# Substitutions in an antibody Fv directed at an Hpt domain protein

The target is an Hpt domain protein from Planctomycetota.

Target sequence: MTSTTTTNSSIIDYDELIDRMMGSAAMASRMLKRFVETARVDCDDLESTVRLGDKSTLSSLAHRHKGTARTMAMPRVAEVAAELERRAHSDSTSELLGLVDELRQLHGEVSRIEEIGLSNLPCNQGREE

Starting Fv, numbered sequentially along each chain: VH: EVQLVESGGGLVQPGGSLRLSCAASGFISKRPAMHWVRQAPGKGLEWVGLIKPQEGTAIYDPKFQDRATISADNSKNTAYLQMNSLRAEDTAVYYCARGPFVNHTYWGQGTLVTVSS VL: DIQMTQSPSSLSASVGDRVTITCRASRDAAWQLNWYQQKPGKAPKVLIYYAEFLAEGVPSRFSGSGSGTDYTLTISSLQPEDFATYYCLQGDDDPSTFGQGTKVEIK

Predicted structure:
Amino acid sequence: MTSTTTTNSSIIDYDELIDRMMGSAAMASRMLKRFVETARVDCDDLESTVRLGDKSTLSSLAHRHKGTARTMAMPRVAEVAAELERRAHSDSTSELLGLVDELRQLHGEVSRIEEIGLSNLPCNQGREE
Amino acid sequence: EVQLVESGGGLVQPGGSLRLSCAASGFISKRPAMHWVRQAPGKGLEWVGLIKPQEGTAIYDPKFQDRATISADNSKNTAYLQMNSLRAEDTAVYYCARGPFVNHTYWGQGTLVTVSS
Amino acid sequence: DIQMTQSPSSLSASVGDRVTITCRASRDAAWQLNWYQQKPGKAPKVLIYYAEFLAEGVPSRFSGSGSGTDYTLTISSLQPEDFATYYCLQGDDDPSTFGQGTKVEIK
């Protein structure tokens, strides 16, 4: 299966995130911090579940991760989580671990954005408020 | 002042149609979705669907998808709900609400639709 | 589609009581759960966004918590103006679903 994901703009859609957070940059920043703080544990749980072969739990955890990524306006993260959910019952352990690795890499990008601060990103400095 | 005002309610015969309007004013951003939610007398809230006005994208509860159409006229900052093949159980107060995705921060006062012979 | 089961369906409490209302989703709601208050004859009003964030202007006696499938609205010290029906709403990119509501009556 070929991914249709191409190199796109920011991993976080800032306009959508602000809309979802009721226009509040402060709320967006707090939610981003919460997301980042849980990301490593979430990925560890996904990986462990893949290795245990527990397909039902894997699908449930991936569904949760997809939902949180959509709440945070992270379409690339949500897409990989959606693929993990969809393929949980059909794919090999190796293929599923590849998707988890993709999630870890995306979470690395998200962590860097959280460290910089949403409003401090070059693509956002001309249009907040 | 931010406002949402519904209109178009009234008495409708079974098998008929309704077309409701939700006029928005005072919003700085025009991106937030506009939602339709209904409430039958003495019953709970029921989400009907939404429209994202700039994209024109509508999403519906499957229960209504065959007979409901949600649209928007951006020049008037107005969303519309059209429902066909009305039955008595469609009697309800119809609210519009506005906010991003499932957020219903602002609500109109509602418009009553009564479906009765 | 996610089904929402809200409990209790009604309750009576005295001014000053701590009140707890729960919503259970049929599958993980992923924080996409809001709480609304509706007084008789009025449109609903948002109290809590994304399980835990208090909406502007809402008194601090209201709080929300939960994750996964289980979510809770708490009123720490019930006031006479809190007589109302409370609803949870779940949604993501799929269609949204309200809980059935909880009517809070004040003795």
């Amino acid at each position: 299966m070929t991914s249709t994901t191409t190199t796109n703009s920011s991993i976080i859609d800032y306009d959508e995130l602000i809309d979802r957070m009721m226009g509040s940059a402060a709320m967006a920043s707090r939610m981003l911090k919460r997301f980042v703080e849980t990301a490593r544990v979430d990925c560890d749980d996904l990986e462990s579940t893949v290795r245990l072969g527990d397909k039902s739990t894997l699908s449930s955890l991936a569904h949760r991760h997809k939902g949180t990524a959509r709440t945070m306006a992270m379409p690339r993260v949500a897409e990989v989580a959606a693929e993990l959910e969809r393929r949980a019952h059909s794919d090999s352990t190796s293929e599923l671990l590849g998707l988890v690795d993709e999630l870890r890499q995306l979470h690395g990008e998200v962590s860097r954005i959280e460290e910089i601060g949403l409003s401090n990103l070059p693509c956002n400095q001309g249009r907040e408020e | 002042e931010v406002q949402l005002v519904e209109s178009g309610g009234g008495l409708v015969q079974p098998g008929g149609s309704l077309r409701l309007s939700c006029a928005a004013s005072g919003f700085i951003s025009k991106r937030p979705a506009m939602h339709w939610v209904r409430q039958a007398p003495g019953k709970g809230l029921e989400w009907v669907g939404l429209i994202k006005p700039q994209e024109g994208t509508a999403i519906y509860d499957p229960k209504f998808q065959d007979r409901a159409t949600i649209s928007a006229d951006n020049s008037k900052n107005t969303a519309y709900l059209q429902m066909n093949s009305l039955r008595a159980e469609d009697t309800a107060v119809y609210y519009c609400a506005r906010g991003p995705f499932v957020n219903h921060t602002y609500w109109g006062q509602g418009t009553l639709v009564t479906v009765s012979s | 589609d996610i089904q929402m089961t809200q409990s209790p369906s009604s309750l009576s409490a005295s001014v000053g009581d701590r009140v707890t209302i729960t919503c259970r989703a049929s599958r993980d709601a992923a924080w996409q759960l809001n709480w609304y208050q509706q007084k008789p004859g009025k449109a609903p009003k948002v109290l809590i966004y994304y399980a835990e964030f208090l909406a502007e202007g809402v008194p601090s006696r209201f709080s929300g918590s939960g994750s996964g499938t289980d979510y809770t609205l708490t009123i720490s010290s019930l006031q006479p103006e809190d007589f109302a029906t409370y609803y949870c709403l779940q949604g993501d990119d799929d269609p949204s679903t309200f809980g059935q509501g909880t009517k809070v009556e004040i003795k």

Every structure and effect on binding described here comes from computation, not experiment.

## Trial 1

The substitutions are heavy N103S + light D93N. In CDR-H3, N103 rests against target M22, while D93 in CDR-L3 forms a salt bridge with target R20.

What this pair produces is weaker predicted binding, and the starting design remains the baseline. The variant cannot be placed reliably on the target. Serine may reach M22 less well and asparagine lacks aspartate's charge, but their effects cannot be separated.

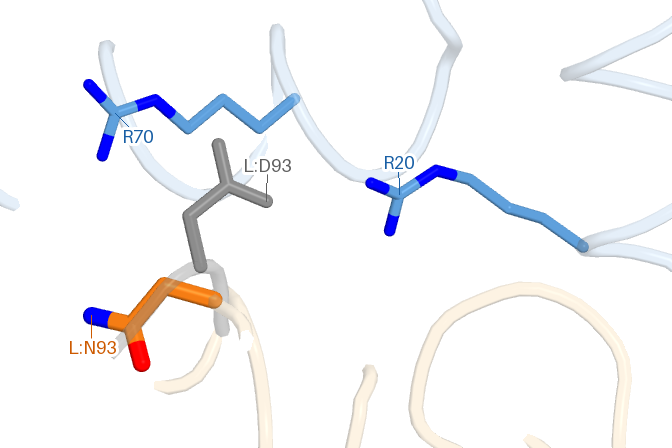
Light D93N near target R20 and R70, with the variant overlaid on the earlier pose (old side chain gray, new orange, target residues blue). These views use one predicted model apiece and draw its polar contacts as dashes; only those that persist from model to model count as bonds in the text.

## Trial 2

Light Y49D + Y50L + F53W alters an aromatic cluster in and beside CDR-L2. Framework Y49 contacts target M22 and M27, and F53 contacts target M27 and M31. Y50 lies against target R20, M21 and T71 and hydrogen-bonds to the R20 backbone.

Once these substitutions are made, the modelled interaction is severely undermined. No dependable pose emerges. Aspartate probably suits the methionine-rich surface poorly, leucine cannot supply tyrosine's side-chain hydrogen bond, and tryptophan may be too bulky.

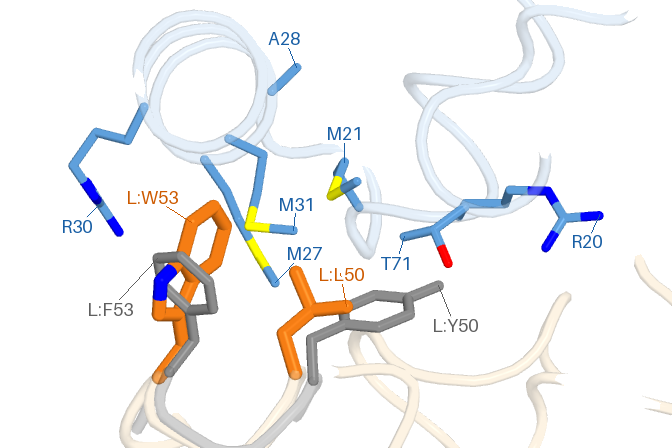
Light F53W and Y50L with target R20, M21, M27, M31 and T71, the variant overlaid on the earlier pose.

## Trial 3

This trial combines heavy R31T + P100S with light Y50I + F53P. Heavy R31 pairs with target D19, and P100 sits against target D19, R20 and M22. Light Y50 and F53 cover the target's methionine patch.

Predicted affinity falls sharply, and the binding geometry is uncertain. Removing a salt bridge, a rigid proline and both rings together plausibly costs support from both chains.

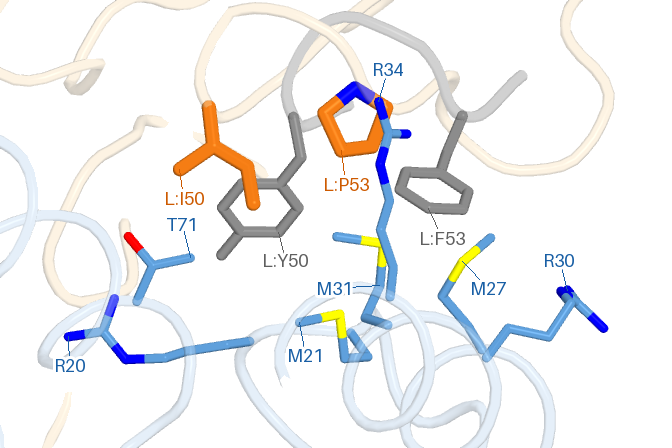
Light Y50I and F53P with target R20, M21, M27, M31 and T71.

## Trial 4

Heavy N103S + T105I accompanies light D28G + D93A. N103 contacts target M22, which T105 only grazes. Light D28 forms a salt bridge with target R64 and a backbone hydrogen bond to target H63, while D93 pairs with target R20.

The result is weaker predicted binding, with no trustworthy pose. N103S recurs from trial 1 and is a possible common cause, although both trials also remove negative charge facing target arginines.

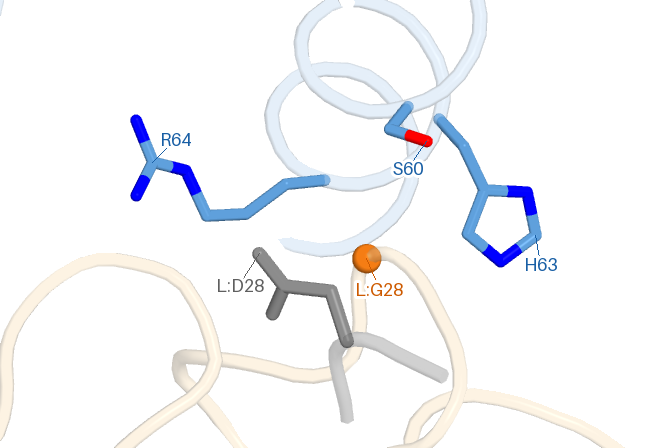
Light D28G with target S60, H63 and R64.

## Trial 5

The substitutions are heavy P100Q + F101S and light W31R + F53L. P100 and F101 both touch target R20. Light W31, in CDR-L1, lies against target M31, R34 and T68, and F53 against target M27 and M31.

With these in place, the predicted interaction is greatly weakened and the pose unresolved. Much nonpolar ring surface disappears, and the new arginine may be repelled by target R34.

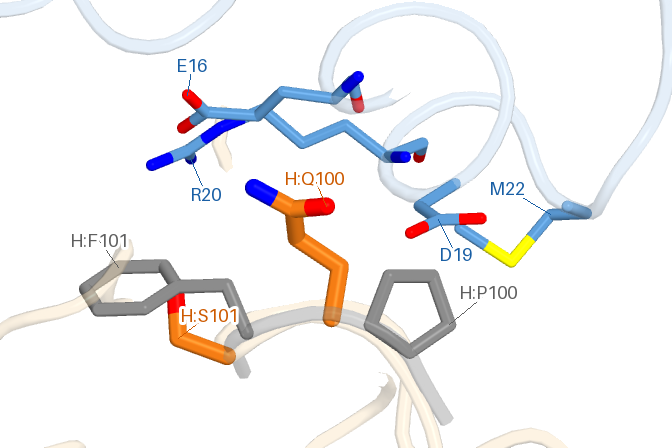
Heavy P100Q and F101S with target E16, D19, R20 and M22, the variant overlaid on the earlier pose.

## Trial 6

Heavy A33S + F101Y joins light A30G + W31F. Heavy A33 makes no persistent contact, and F101 touches target R20. Light A30 meets target R64 and G67, and W31 meets target M31, R34 and T68.

Predicted affinity is essentially flat, so the baseline stays. Heavy Y101 extends to target E16 and D19, while light F31 touches target T68 and T71. Heavy S33 and light G30 make no lasting contact, and light R27 and D28 lose interactions with target H63, R27 also losing its salt bridge to target E85. Gains and losses may cancel.

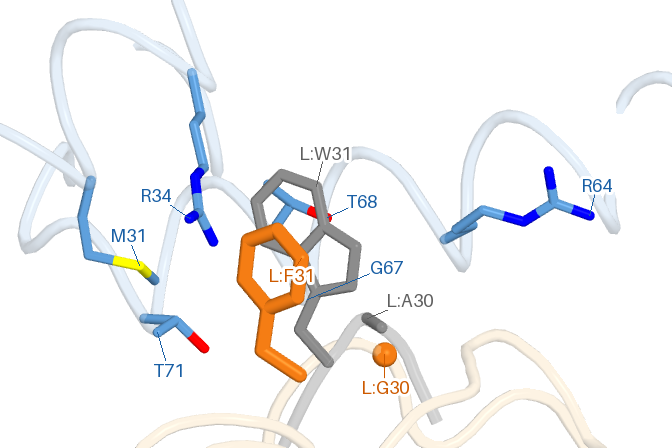
Light W31F and A30G with target M31, R34, R64, G67, T68 and T71.

## Trial 7

This trial introduces heavy F101Y + T105K and light Q32L + D93V. F101 contacts target R20, and T105 brushes target M22. Light Q32 hydrogen-bonds to target T71 and the G67 backbone, and D93 pairs with target R20.

What these substitutions produce is tighter predicted binding, and the variant becomes the baseline. Heavy Y101 and K105 keep their predecessors' contacts. Light L32 rests on target T71, V93 skims target H63, and D92 gains a hydrogen bond to H63, although Y49 leaves target M27. The D93 salt bridge is evidently dispensable here. Nonpolar side chains may be easier to bury at this site, but no substitution can be credited individually.

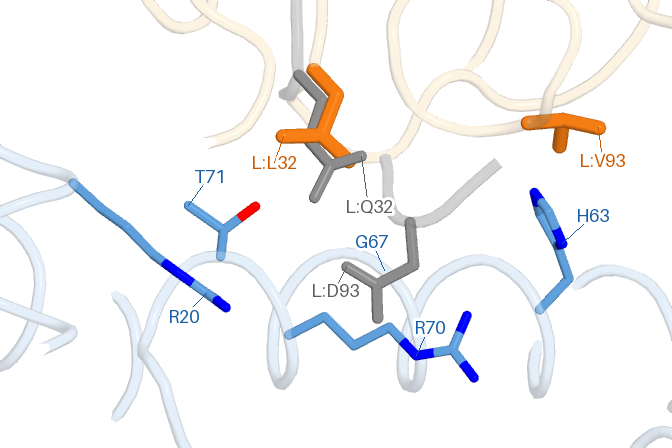
Light Q32L and D93V with target R20, H63, G67, R70 and T71.

## Trial 8

Light R27Y + A30S + Y50I + E52I spans CDR-L1 and CDR-L2. R27 hydrogen-bonds to target H63, A30 touches target R64 and G67, and E52 pairs with target R34. Y50 bonds to the target's R20 backbone and contacts its M21, M27 and T71.

Once these are made, the modelled interaction is badly undermined, leaving no credible pose. Every replacement of Y50 has accompanied a large loss, suggesting that its ring and hydroxyl matter, though removing the E52 charge could also contribute.

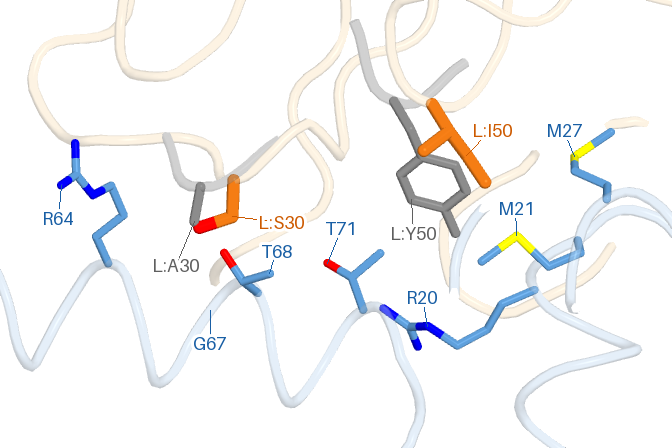
Light Y50I and A30S with target R20, M21, M27, R64, G67 and T71.

## Trial 9

Light D28E + A30D changes CDR-L1 where both residues touch target R64 and A30 also touches target G67.

Predicted affinity goes down, and the baseline is retained. E28 gains a salt bridge with R64, but D30 keeps only G67. Target H63 loses its packing with light R27 and its hydrogen bond with light D92. The salt bridge apparently fails to compensate, perhaps because a carboxylate is costly to bury against G67.

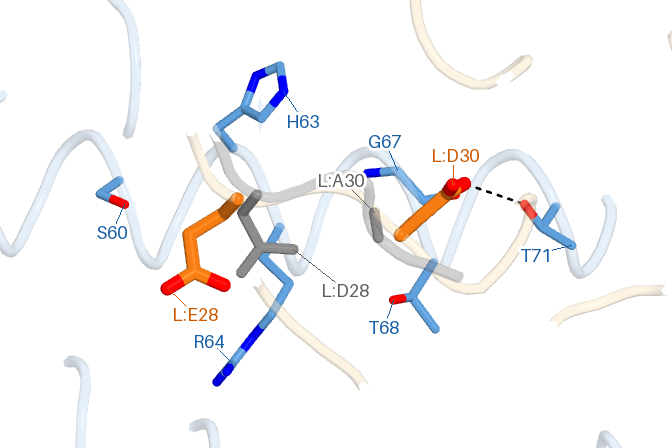
Light A30D and D28E with target H63, R64 and G67.

## Trial 10

Heavy P100F is combined with light Y49N + D92E. P100 contacts target D19 and M22, Y49 also contacts M22, and D92 hydrogen-bonds to target H63.

The outcome is much weaker predicted binding, without a well-defined pose. The packing around M22 is probably disturbed from both sides, since phenylalanine is larger than proline and asparagine offers less nonpolar surface than tyrosine.

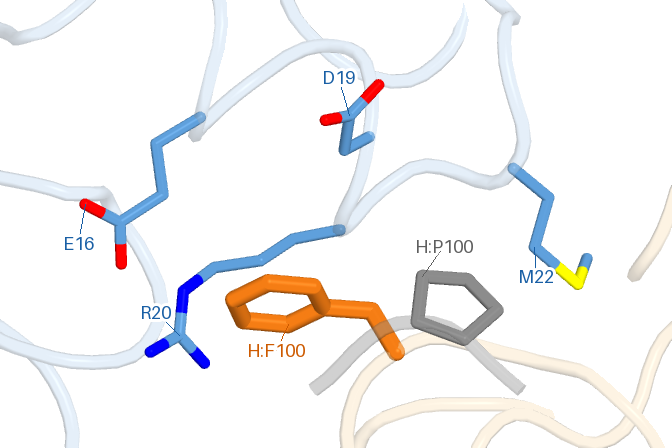
Heavy P100F with target E16, D19, R20 and M22.

## Trial 11

The substitutions are heavy Q54R and light W31F + A51V. W31 lies against target M31, R34 and T68, whereas Q54 in CDR-H2 and A51 in CDR-L2 have no stable contact.

Once they are made, the predicted interaction is greatly strengthened, giving a new baseline. Light F31 keeps tryptophan's partners and adds target F35 and M72. Light V51 and the Y50 backbone engage target R34, while heavy R54 makes no stable contact. Heavy Y101 reaches target T71 and light R27 bonds to target S60, as some contacts with target H63 and G67 lapse.

The smaller ring may sit better in this largely hydrophobic helical pocket. However, W31F brought no net gain in trial 6, so any benefit appears to depend on the accompanying residues.

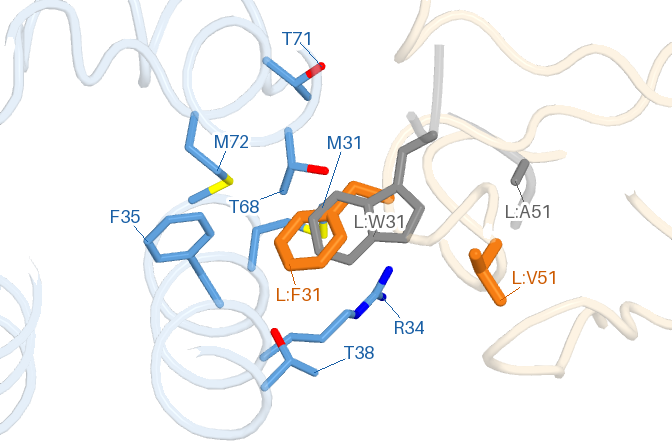
Light W31F and A51V with target M31, R34, F35, T68 and M72.

## Trial 12

This trial tests heavy Y101D and light F53D + V93D. Y101 contacts target R20 and T71, F53 contacts target M27, R30 and M31, and V93 contacts target R64.

Predicted affinity drops steeply, and no reliable pose is found. Although each position borders a target arginine, charge pairing seems unable to replace nonpolar packing, particularly against the methionines.

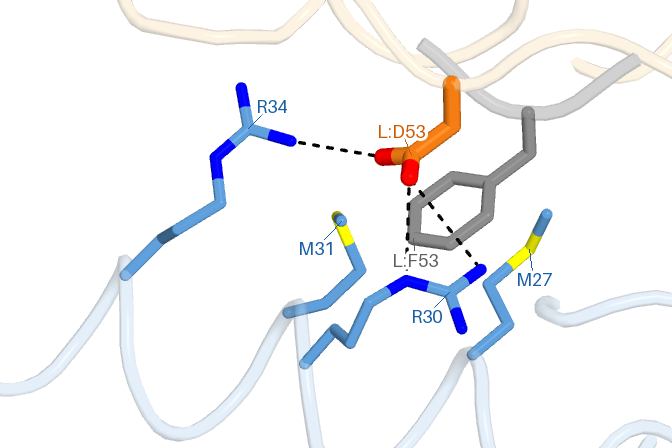
Light F53D with target M27, R30, M31 and R34.

## Trial 13

Light D28S + G91N + D92L + D94G falls mainly in CDR-L3. D28 touches target R64, D92 now hydrogen-bonds to target T71, D94 grazes target H63, and G91 has no regular partner.

What this set produces is far weaker predicted binding. S28 only brushes target V41, D45 and R64, N91 skims R64, and L92 has no stable contact. The G94 backbone bonds to H63, but light R27 and Y50 lose their bonds to target S60 and R34. The light chain appears to shift, possibly because it loses both the T71 bond and negative charge beside a basic surface.

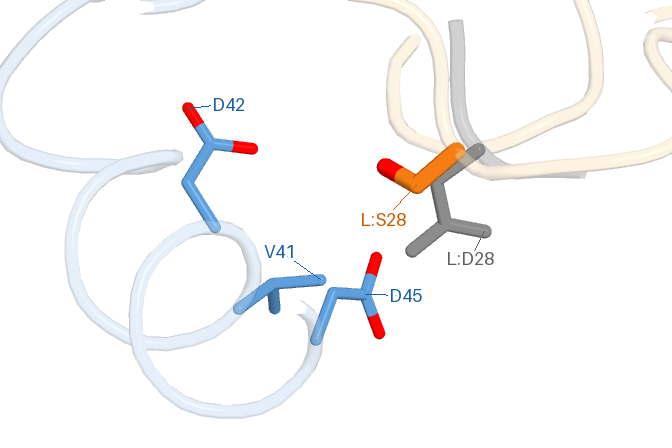
Light D28S with target V41, D42 and D45, the old binder overlaid on the new pose.

## Trial 14

Heavy K52D + V102L changes CDR-H2 and CDR-H3 at positions without sustained target contact.

With this pair, the modelled interaction is strengthened, and the variant becomes the baseline. Neither new residue engages the target steadily. Instead, heavy K30 forms a salt bridge with target E16 and touches D19, and heavy Y101 reaches target R70, while light V51 leaves target R34. The effect is presumably indirect, through loop positioning or overall charge.

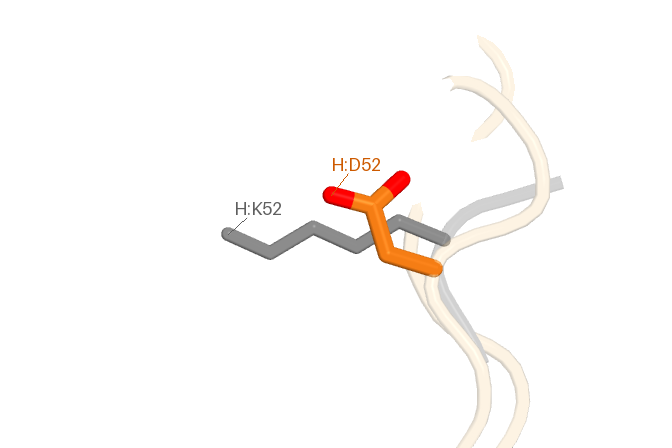
Heavy K52D, with no target residue close enough to be drawn.

## Trial 15

Light A29Y + F31W enlarges neighboring side chains in CDR-L1. A29 grazes target R64, and F31 occupies the pocket formed by target M31, R34, F35, T68 and M72.

Predicted affinity is sharply down, and the baseline stands. Y29 and W31 touch the same target residues as their predecessors, but light R27 loses its bond to target S60 and light V93 leaves R64. Either larger ring may strain the loop, although the contacts alone do not explain so large a loss.

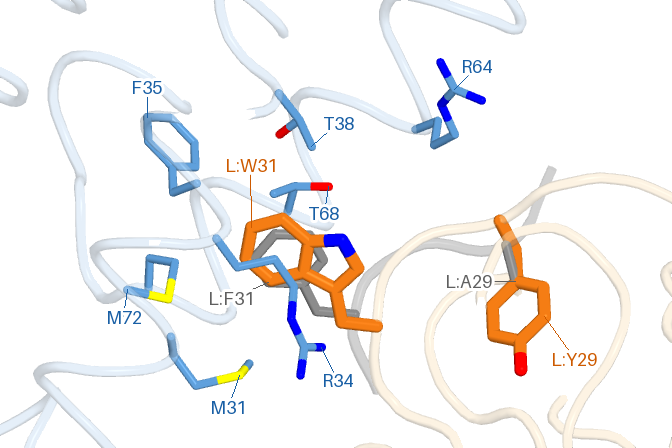
Light F31W and A29Y with target M31, R34, F35, R64, T68 and M72.

## The best design and the target's preferences

The best design comes from trial 14 and carries heavy K52D + Q54R + F101Y + V102L + T105K and light W31F + Q32L + A51V + D93V. Its interface is confidently modelled, and its predicted binding is far stronger than that of the starting design.

Final sequence: VH: EVQLVESGGGLVQPGGSLRLSCAASGFISKRPAMHWVRQAPGKGLEWVGLIDPREGTAIYDPKFQDRATISADNSKNTAYLQMNSLRAEDTAVYYCARGPYLNHKYWGQGTLVTVSS VL: DIQMTQSPSSLSASVGDRVTITCRASRDAAFLLNWYQQKPGKAPKVLIYYVEFLAEGVPSRFSGSGSGTDYTLTISSLQPEDFATYYCLQGDVDPSTFGQGTKVEIK

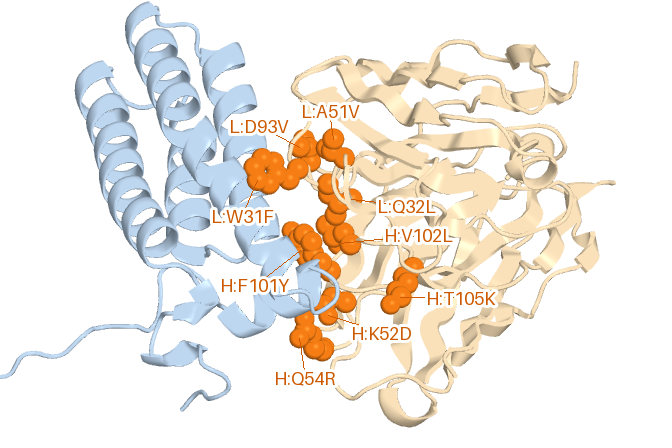
The final complex, with the target pale blue, the binder pale orange and side chains differing from the start as orange spheres.

Most preferences are inferred from grouped substitutions. The predictions favor aromatic cover for the target's methionines: light Y49 at M22, F53 at M27 and M31, and Y50 across M21, M27 and M31 with a hydrogen bond to the R20 backbone. In this background they favor phenylalanine at light 31 for the pocket containing target F35 and M72. In the heavy chain, they favor retaining P100 and N103 against target M22, with an aromatic residue at 101 against target R20, R70 and T71.

Around this core, the favored design pairs heavy K30 with target E16 and light E52 with target R30. It hydrogen-bonds light R27 to target S60 and light D92 to target T71, sets light D28 and V93 against target R64, and keeps leucine at light 32. The predictions argue against replacing light Y50, light F53 or heavy P100, against crowding CDR-L1, and against trading nonpolar packing for carboxylates merely because a target arginine is nearby.